The patch covered by this nanobody is a short stretch of strand and several neighboring loops on a type 1 periplasmic binding fold superfamily protein from Owenweeksia hongkongensis. It mixes aromatic and other nonpolar side chains with small polar residues and exposed backbone. All structures and outcomes described here were computed, and none should be taken as an experimental result.

Target sequence: MRGLFIIIVFSSLFSCSKDEDQLSEVPSLELISIGPNSVVQFEDSVVIRLAYEDGDGDLGGFPADSVNLFVVDNRNGVPFEFRIQELVPGGAEVPIKGTLSITLQNLFLTGNGSQENATFNIYAYDRAGNKSNVVKTPGVTVLE

Starting nanobody: EVQLVESGGGLVQAGGSLRLSCVASGITLKKRALAWYRQPPGNERDWVATIKLDYTQYADSVKGRFTVSRDNAKNTLYLQMNSLEPEDTATYYCWDMSNDIWGQGTLVTVSS

Predicted complex (target, then binder):
């Protein structure tokens, strides 16, 4: 008597359920890179590269006078504010992933010393008002 | 003794203008990183504007309407607020980031 081993099709059913739930509405961000490791105040820029995923494609396409991406300087709590451009032609609501590059200009020393270590907290809102996870960067040295 | 003292707040109609002042004593403002923050009723303090040397930076919500400036001879930080909206109603604070010193605040109420 050989029993039919039904290998339970958990992977296919499980995949369908999880993919639908994980793709649906909350944007996610991941740090790819930040550099250079040090900058001279007011002279050098910092470039941040982020990977994004958004299950309903509404992370970009805000009105031209709106901002939805925030890079908070942890030295003083002051945000750099950015607008994510349209990521899907015509604003279609489809799953998206990709990369963003952000340039921080005009960093400066906030205290009286000759150098500081700056870290940043990064998050975004989609058009539905969902907040992404918060990404924290490694330090960048700000020099006099 | 280091002090920052704000003034110039008050009641103004929507579309109106006010200029806030922050007079410093015990320190010289010239080279310091300085900011304006505001606290709407029942809410957290929000960043408004920053100045260091000739560099200025504004929150998107006030850009084009507000101007931060410093008069080194008077040791005074200013915030010129134009085209005021009811959403600008808040207590406004000046902040010396270099010494981590705040003023006491000045209330601005914008009526519709």
């Amino acid at each position: 008597m050989r029993g039919l081993f039904i290998i339970i099709v958990f992977s296919s059913l499980f995949s369908c359920s999880k993919d639908e739930d994980q793709l649906s509405e909350v944007p996610s961000l991941e740090l790819i890179s930040i550099g250079p490791n040090s900058v001279v105040q007011f002279e050098d820029s910092v470039v941040i590269r982020l990977a994004y995923e958004d299950g309903d494609g509404d992370l970009g396409g805000f009105p031209a006078d709106s901002v939805n991406l925030f890079v908070v300087d942890n030295r003083n709590g002051v945000p750099f504010e950015f607008r994510i451009q349209e990521l899907v032609p015509g604003g279609a609501e489809v799953p998206i992933k990709g990369t963003l590059s952000i340039t921080l200009q005009n960093l400066f020393l906030t205290g009286n010393g000759s150098q500081e270590n700056a870290t940043f907290n990064i998050y975004a809102y989609d058009r539905a008002g969902n907040k992404s996870n918060v990404v924290k960067t490694p330090g960048v040295t700000v020099l006099e | 003794e280091v002090q920052l003292v704000e003034s110039g707040g008050g009641l103004v109609q929507a579309g109106g203008s006010l200029r806030l002042s922050c007079v410093a004593s015990g320190i010289t403002l010239k080279k310091r990183a300085l900011a304006w923050y505001r606290q709407p009723p029942g809410n957290e303090r929000d960043w408004v504007a920053t100045i260091k040397l000739d560099y200025t930076q504004y929150a998107d919500s006030v850009k084009g309407r507000f101007t931060v400036s410093r008069d080194n001879a008077k040791n005074t930080l200013y915030l010129q607020m134009n085209s005021l909206e009811p959403e600008d109603t808040a207590t406004y604070y000046c902040w010396d980031m270099s010494n981590d010193i705040w003023g006491q605040g000045t209330l601005v109420t914008v009526s519709s």

Residues are numbered sequentially along each chain, without an antibody numbering scheme. In the starting model, the binder's CDR2 lay over target F42, N106 and F108, its CDR3 met N76, T110 and G111, and its framework reached V67 and the strand from V78 to E81. Each step edited the working design, meaning the best one so far, which at first was the starting nanobody.

## Step 1: K52I

K52I, in the binder's CDR2, brought a large predicted loss. The lysine had rested against target F42 and F108 and hydrogen-bonded to the backbone of L109. With isoleucine, the nanobody could not be placed reliably on the target. Lysine has a long carbon chain that can lie along aromatic rings and an amino tip that can donate hydrogen bonds, and isoleucine probably supplied too little of either reach or polarity.

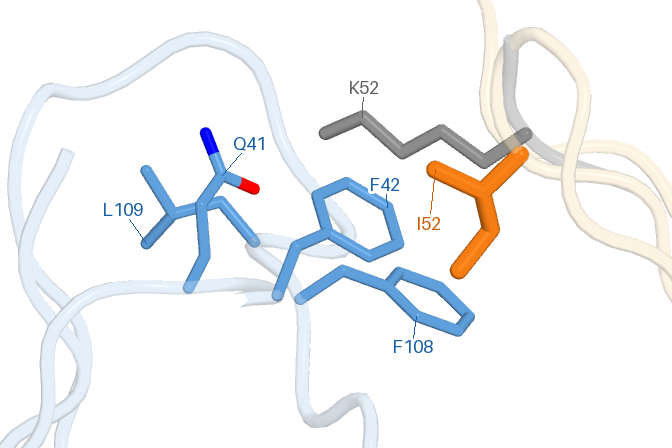
K52I laid onto the earlier pose near target F42, F108 and L109, with the old side chain in gray, the new one in orange and target residues in blue. In every panel, a dashed line is a polar contact in that particular model; a bond that most other predictions lack is treated as absent in the text.

## Step 2: Y55R

The calculation strongly disfavored Y55R, also in CDR2. The tyrosine had sat against target F42, N106 and F108, while the arginine variant had no dependable binding pose. A rigid ring plausibly suits this largely aromatic surface better than a flexible, charged chain.

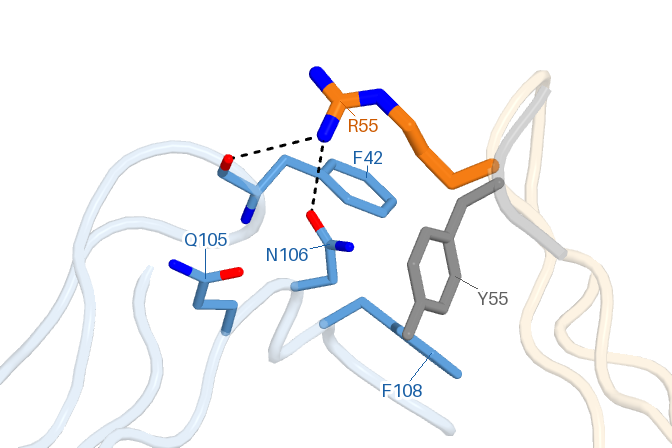
Y55R with target F42, Q105, N106 and F108.

## Step 3: R32V

In CDR1, R32V produced a large predicted loss. The arginine had only grazed target N112, yet the modelled complex became uncertain once valine replaced it. So faint a contact does not explain the result.

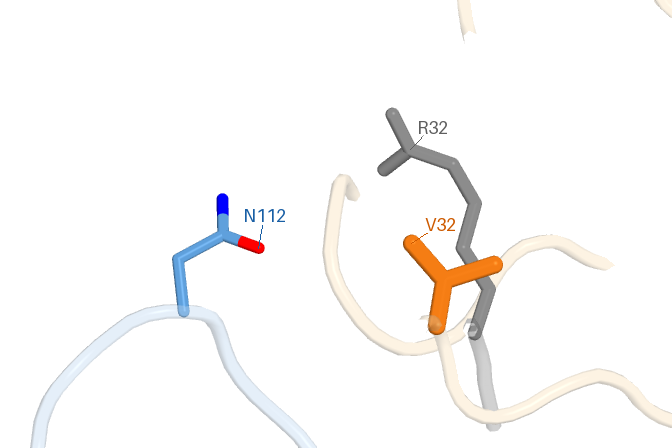
R32V beside target N112.

## Step 4: Y55K

Y55K was heavily disfavored by the calculation. No trustworthy pose emerged to replace the one in which the binder's tyrosine met target F42, N106 and F108. Lysine, like arginine, removes the ring and adds a positive charge, so these edits could not tell which of the two changes mattered more.

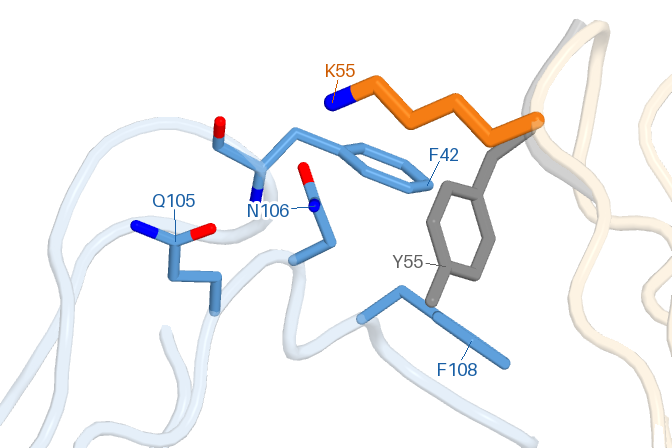
Y55K laid onto the earlier pose, with target F42, N106 and F108.

## Step 5: K52L

K52L gave another large predicted loss, again leaving the nanobody's placement unresolved. Leucine could in principle nestle against target F42 and F108, but its side chain cannot make the lysine's hydrogen bond to L109. Together with isoleucine, it suggests that nonpolar bulk alone is insufficient here.

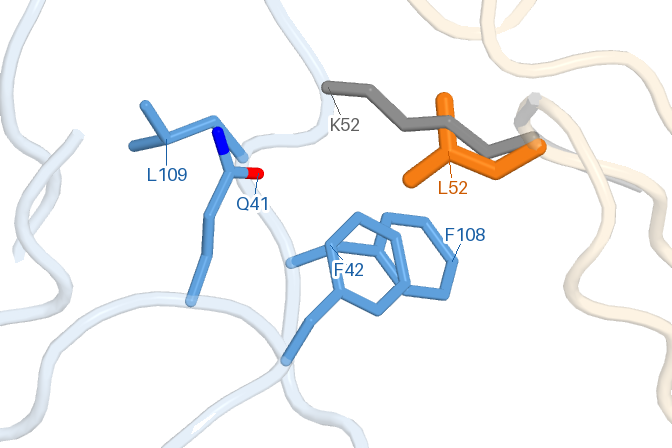
K52L laid onto the earlier pose, with target F42, F108 and L109.

## Step 6: S98R

For S98R, in CDR3, the predicted loss was large. The serine had hydrogen-bonded to the backbone of target T110, including through its own backbone, and had lain against G111. The arginine variant yielded no reliable pose. Backbone pairing draws two chains close, which may leave little room for so long a side chain. After this step, the working design was still the starting nanobody.

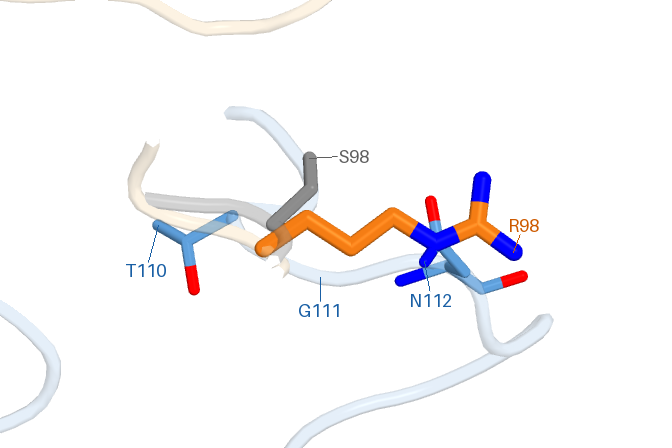
S98R laid onto the earlier pose, with target T110, G111 and N112.

## Step 7: Y58F

Y58F, at the end of CDR2, was a predicted gain and entered the working design. The tyrosine had brushed target E81, and the phenylalanine made no consistent contact with the target at all. The edit removes only a hydroxyl group, and the contacts do not reveal why that helped.

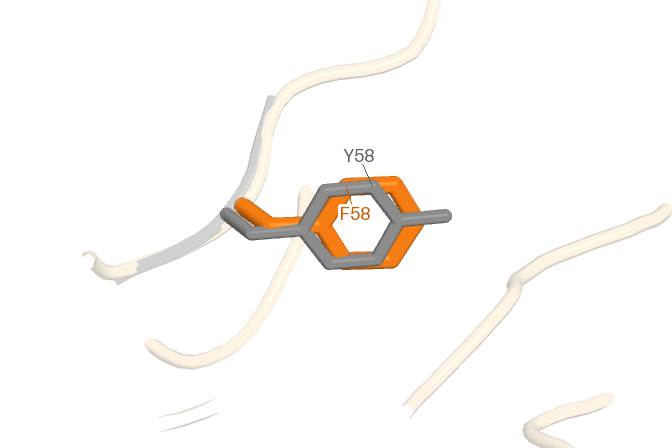
Y58F, with no target residue close enough to be drawn.

## Step 8: N99D

The calculation favored N99D in CDR3, and it was carried forward with Y58F. Asparagine had made only glancing contact with target N112, whereas aspartate formed a hydrogen bond to it. The two side chains are nearly the same size, but a carboxylate is a stronger hydrogen-bond acceptor and a good partner for an asparagine amide. That may account for the gain.

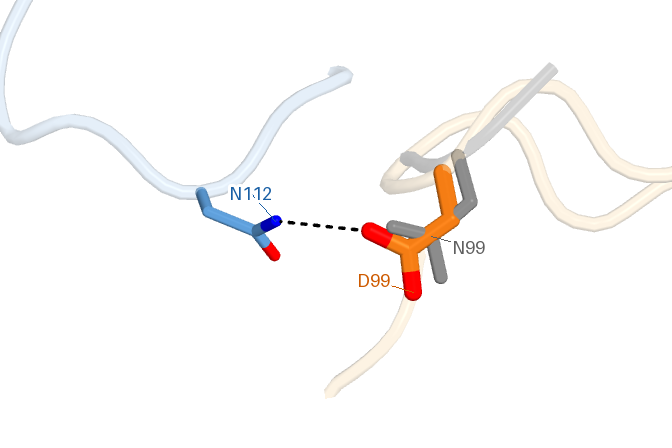
N99D beside target N112.

## Step 9: M97I

M97I, in CDR3, led to a large predicted loss. Methionine had fitted against target N76 and T110, but isoleucine scarcely reached either. The binder's framework residue Y37 also lost its hydrogen bond to the N76 backbone. Isoleucine is shorter and branches next to the backbone, so it probably could not fill the space that the flexible methionine occupied.

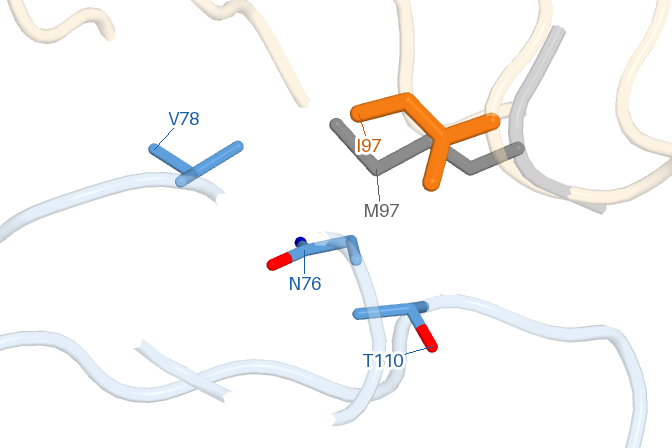
M97I with target N76, V78 and T110.

## Step 10: R32Y

R32Y was disfavored by the calculation, though less severely than valine had been in an earlier working design. Tyrosine skimmed target N112 just as arginine had, so the contacts again offer no explanation. Arginine's length or charge might help shape the binder's own loops, but that is conjecture.

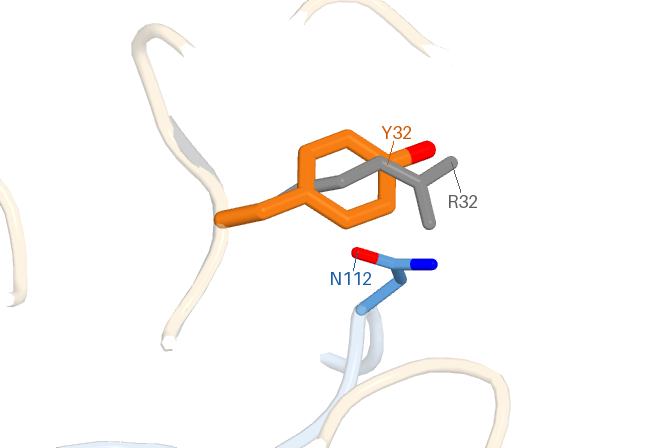
R32Y beside target N112.

## Step 11: S98T

S98T left the prediction essentially unchanged, and the working design kept serine. Threonine still hydrogen-bonded to the backbone of target T110 and lay against G111, although the backbone-to-backbone bond was no longer seen. Set beside the arginine result, this suggests that a small, hydroxyl-bearing residue suits the position, with room for an extra methyl group.

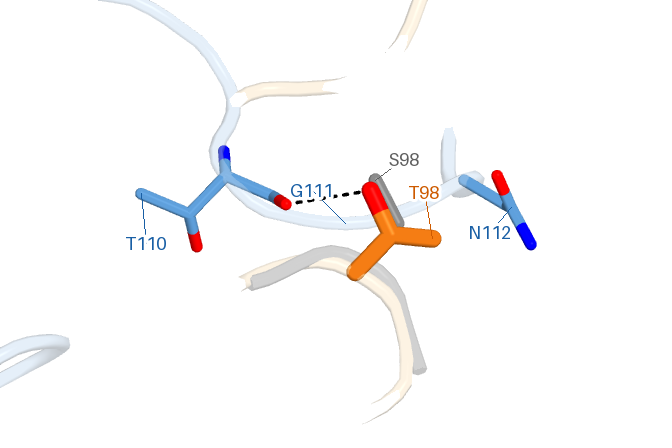
S98T with target T110, G111 and N112.

## Step 12: Q57R

A predicted gain came with Q57R in CDR2, which joined Y58F and N99D in the working design. Glutamine had hardly met target P79 and F80. Arginine hydrogen-bonded to the P79 backbone and settled against F80. Its guanidinium group is both a hydrogen-bond donor and a flat surface, a plausible match for a backbone carbonyl next to an aromatic ring.

Other contacts shifted too. Binder L53 gained contact with target F42, binder Y55 lost contact with F108, and binder Y37 lost its bond to the N76 backbone. The gain may therefore reflect a small reseating of the nanobody as well as the arginine's own contacts.

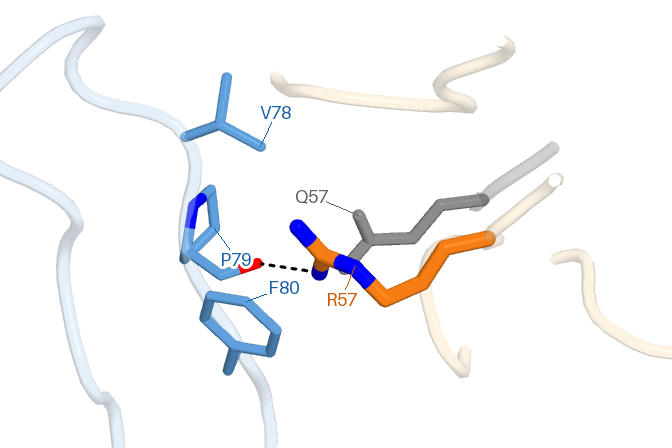
Q57R with target V78, P79 and F80.

## Step 13: R57K

R57K was a large predicted loss. Lysine stayed against target F80 but lacked the hydrogen bond to P79. The wider shifts also reversed: binder Y37 regained its bond to N76, Y55 returned to F108, and L53 left F42. Positive charge alone was evidently not enough, which points to arginine's reach and hydrogen-bonding geometry. Restoring the Y37 bond did not make up for the change.

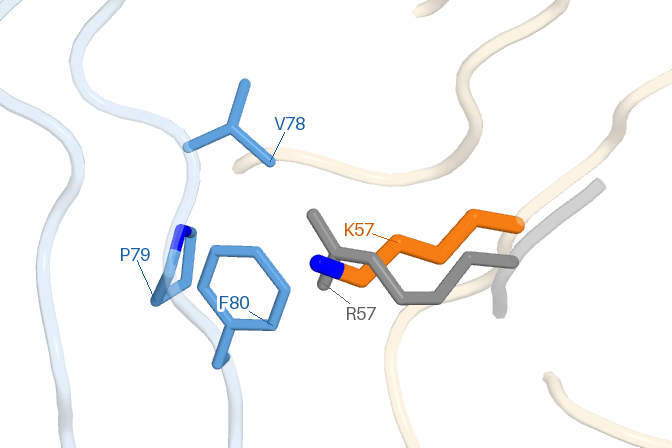
R57K with target V78, P79 and F80.

## Step 14: R57I

The calculation strongly disfavored R57I as well, and it found no convincing pose for the variant. Isoleucine's side chain cannot donate a hydrogen bond to target P79 and may be too short to lie along F80. The original glutamine had supported a pose with little contact here, so losing the arginine's interactions is probably only part of the explanation.

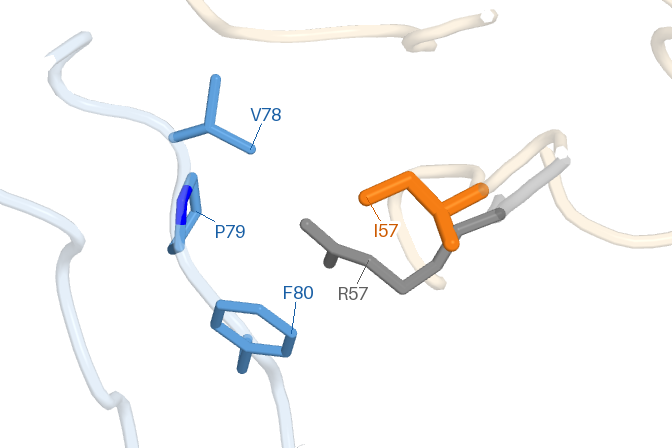
R57I with target V78, P79 and F80.

## Step 15: Y55F

Y55F made no appreciable difference to the prediction, so tyrosine stayed. Phenylalanine retained the contacts with target F42 and N106, while binder M97 picked up one with F108. Given the losses with arginine and lysine, the ring appears to be the useful feature at this position, and the hydroxyl looks dispensable.

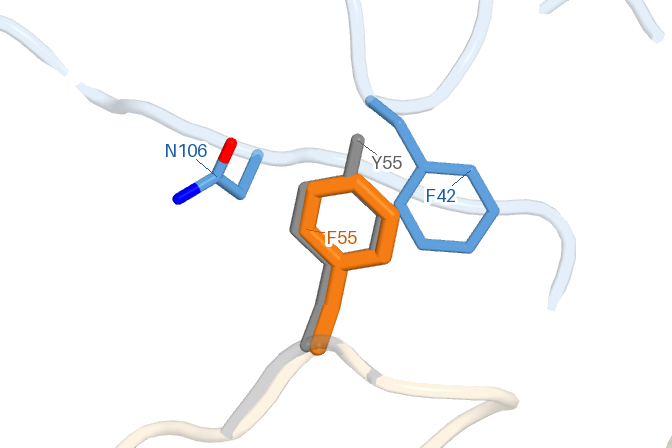
Y55F with target F42 and N106.

## The resulting design

The best design overall was Q57R/Y58F/N99D. It was a large predicted gain over the starting nanobody, and its interface was modelled with confidence.

Final nanobody: EVQLVESGGGLVQAGGSLRLSCVASGITLKKRALAWYRQPPGNERDWVATIKLDYTRFADSVKGRFTVSRDNAKNTLYLQMNSLEPEDTATYYCWDMSDDIWGQGTLVTVSS

In this model, binder K52 also hydrogen-bonded to target Q41. The bond from binder D99 to target N112 was not among the final contacts, so that explanation for step 8 remains tentative.

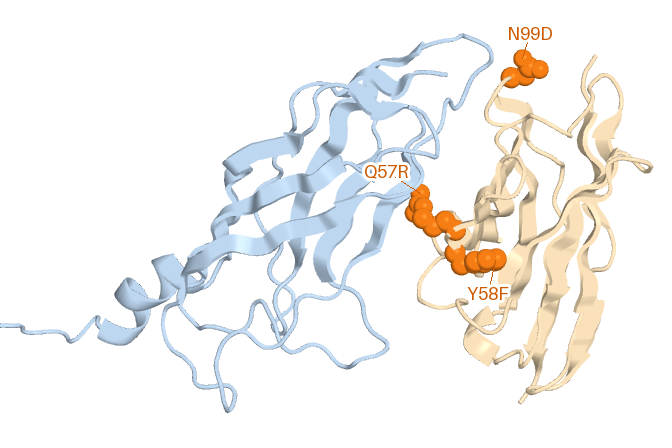
The whole final complex, with the target in pale blue, the binder in pale orange and the side chains that differ from the start as orange spheres.

## What this target wants from a binder

The predictions favor covering target F42 and F108 while hydrogen-bonding to exposed backbone at P79, L109 and T110. On the binder, that means lysine at 52 for its long chain and polar tip, an aromatic ring at 55, and arginine at 57 to engage P79 and F80. In CDR3, they favor a long, flexible methionine at 97 against N76 and a small serine or threonine at 98 beside T110. At the margins, they prefer arginine at 32, phenylalanine at 58 and aspartate at 99, for less certain reasons.

Binder A33 and T50 against F108, W47 and D60 along the target strand, and W95 against N76 also carried the modelled interface, but they were never varied.

The substitutions to avoid, by these predictions, are branched nonpolar residues at 52, 57 and 97, lysine at 57, positively charged chains at 55, arginine at 98, and valine or tyrosine at 32. Across this surface, the calculation favors side chains whose length and polar groups match the spot, and similar charge or greasiness alone was a poor guide to a substitute.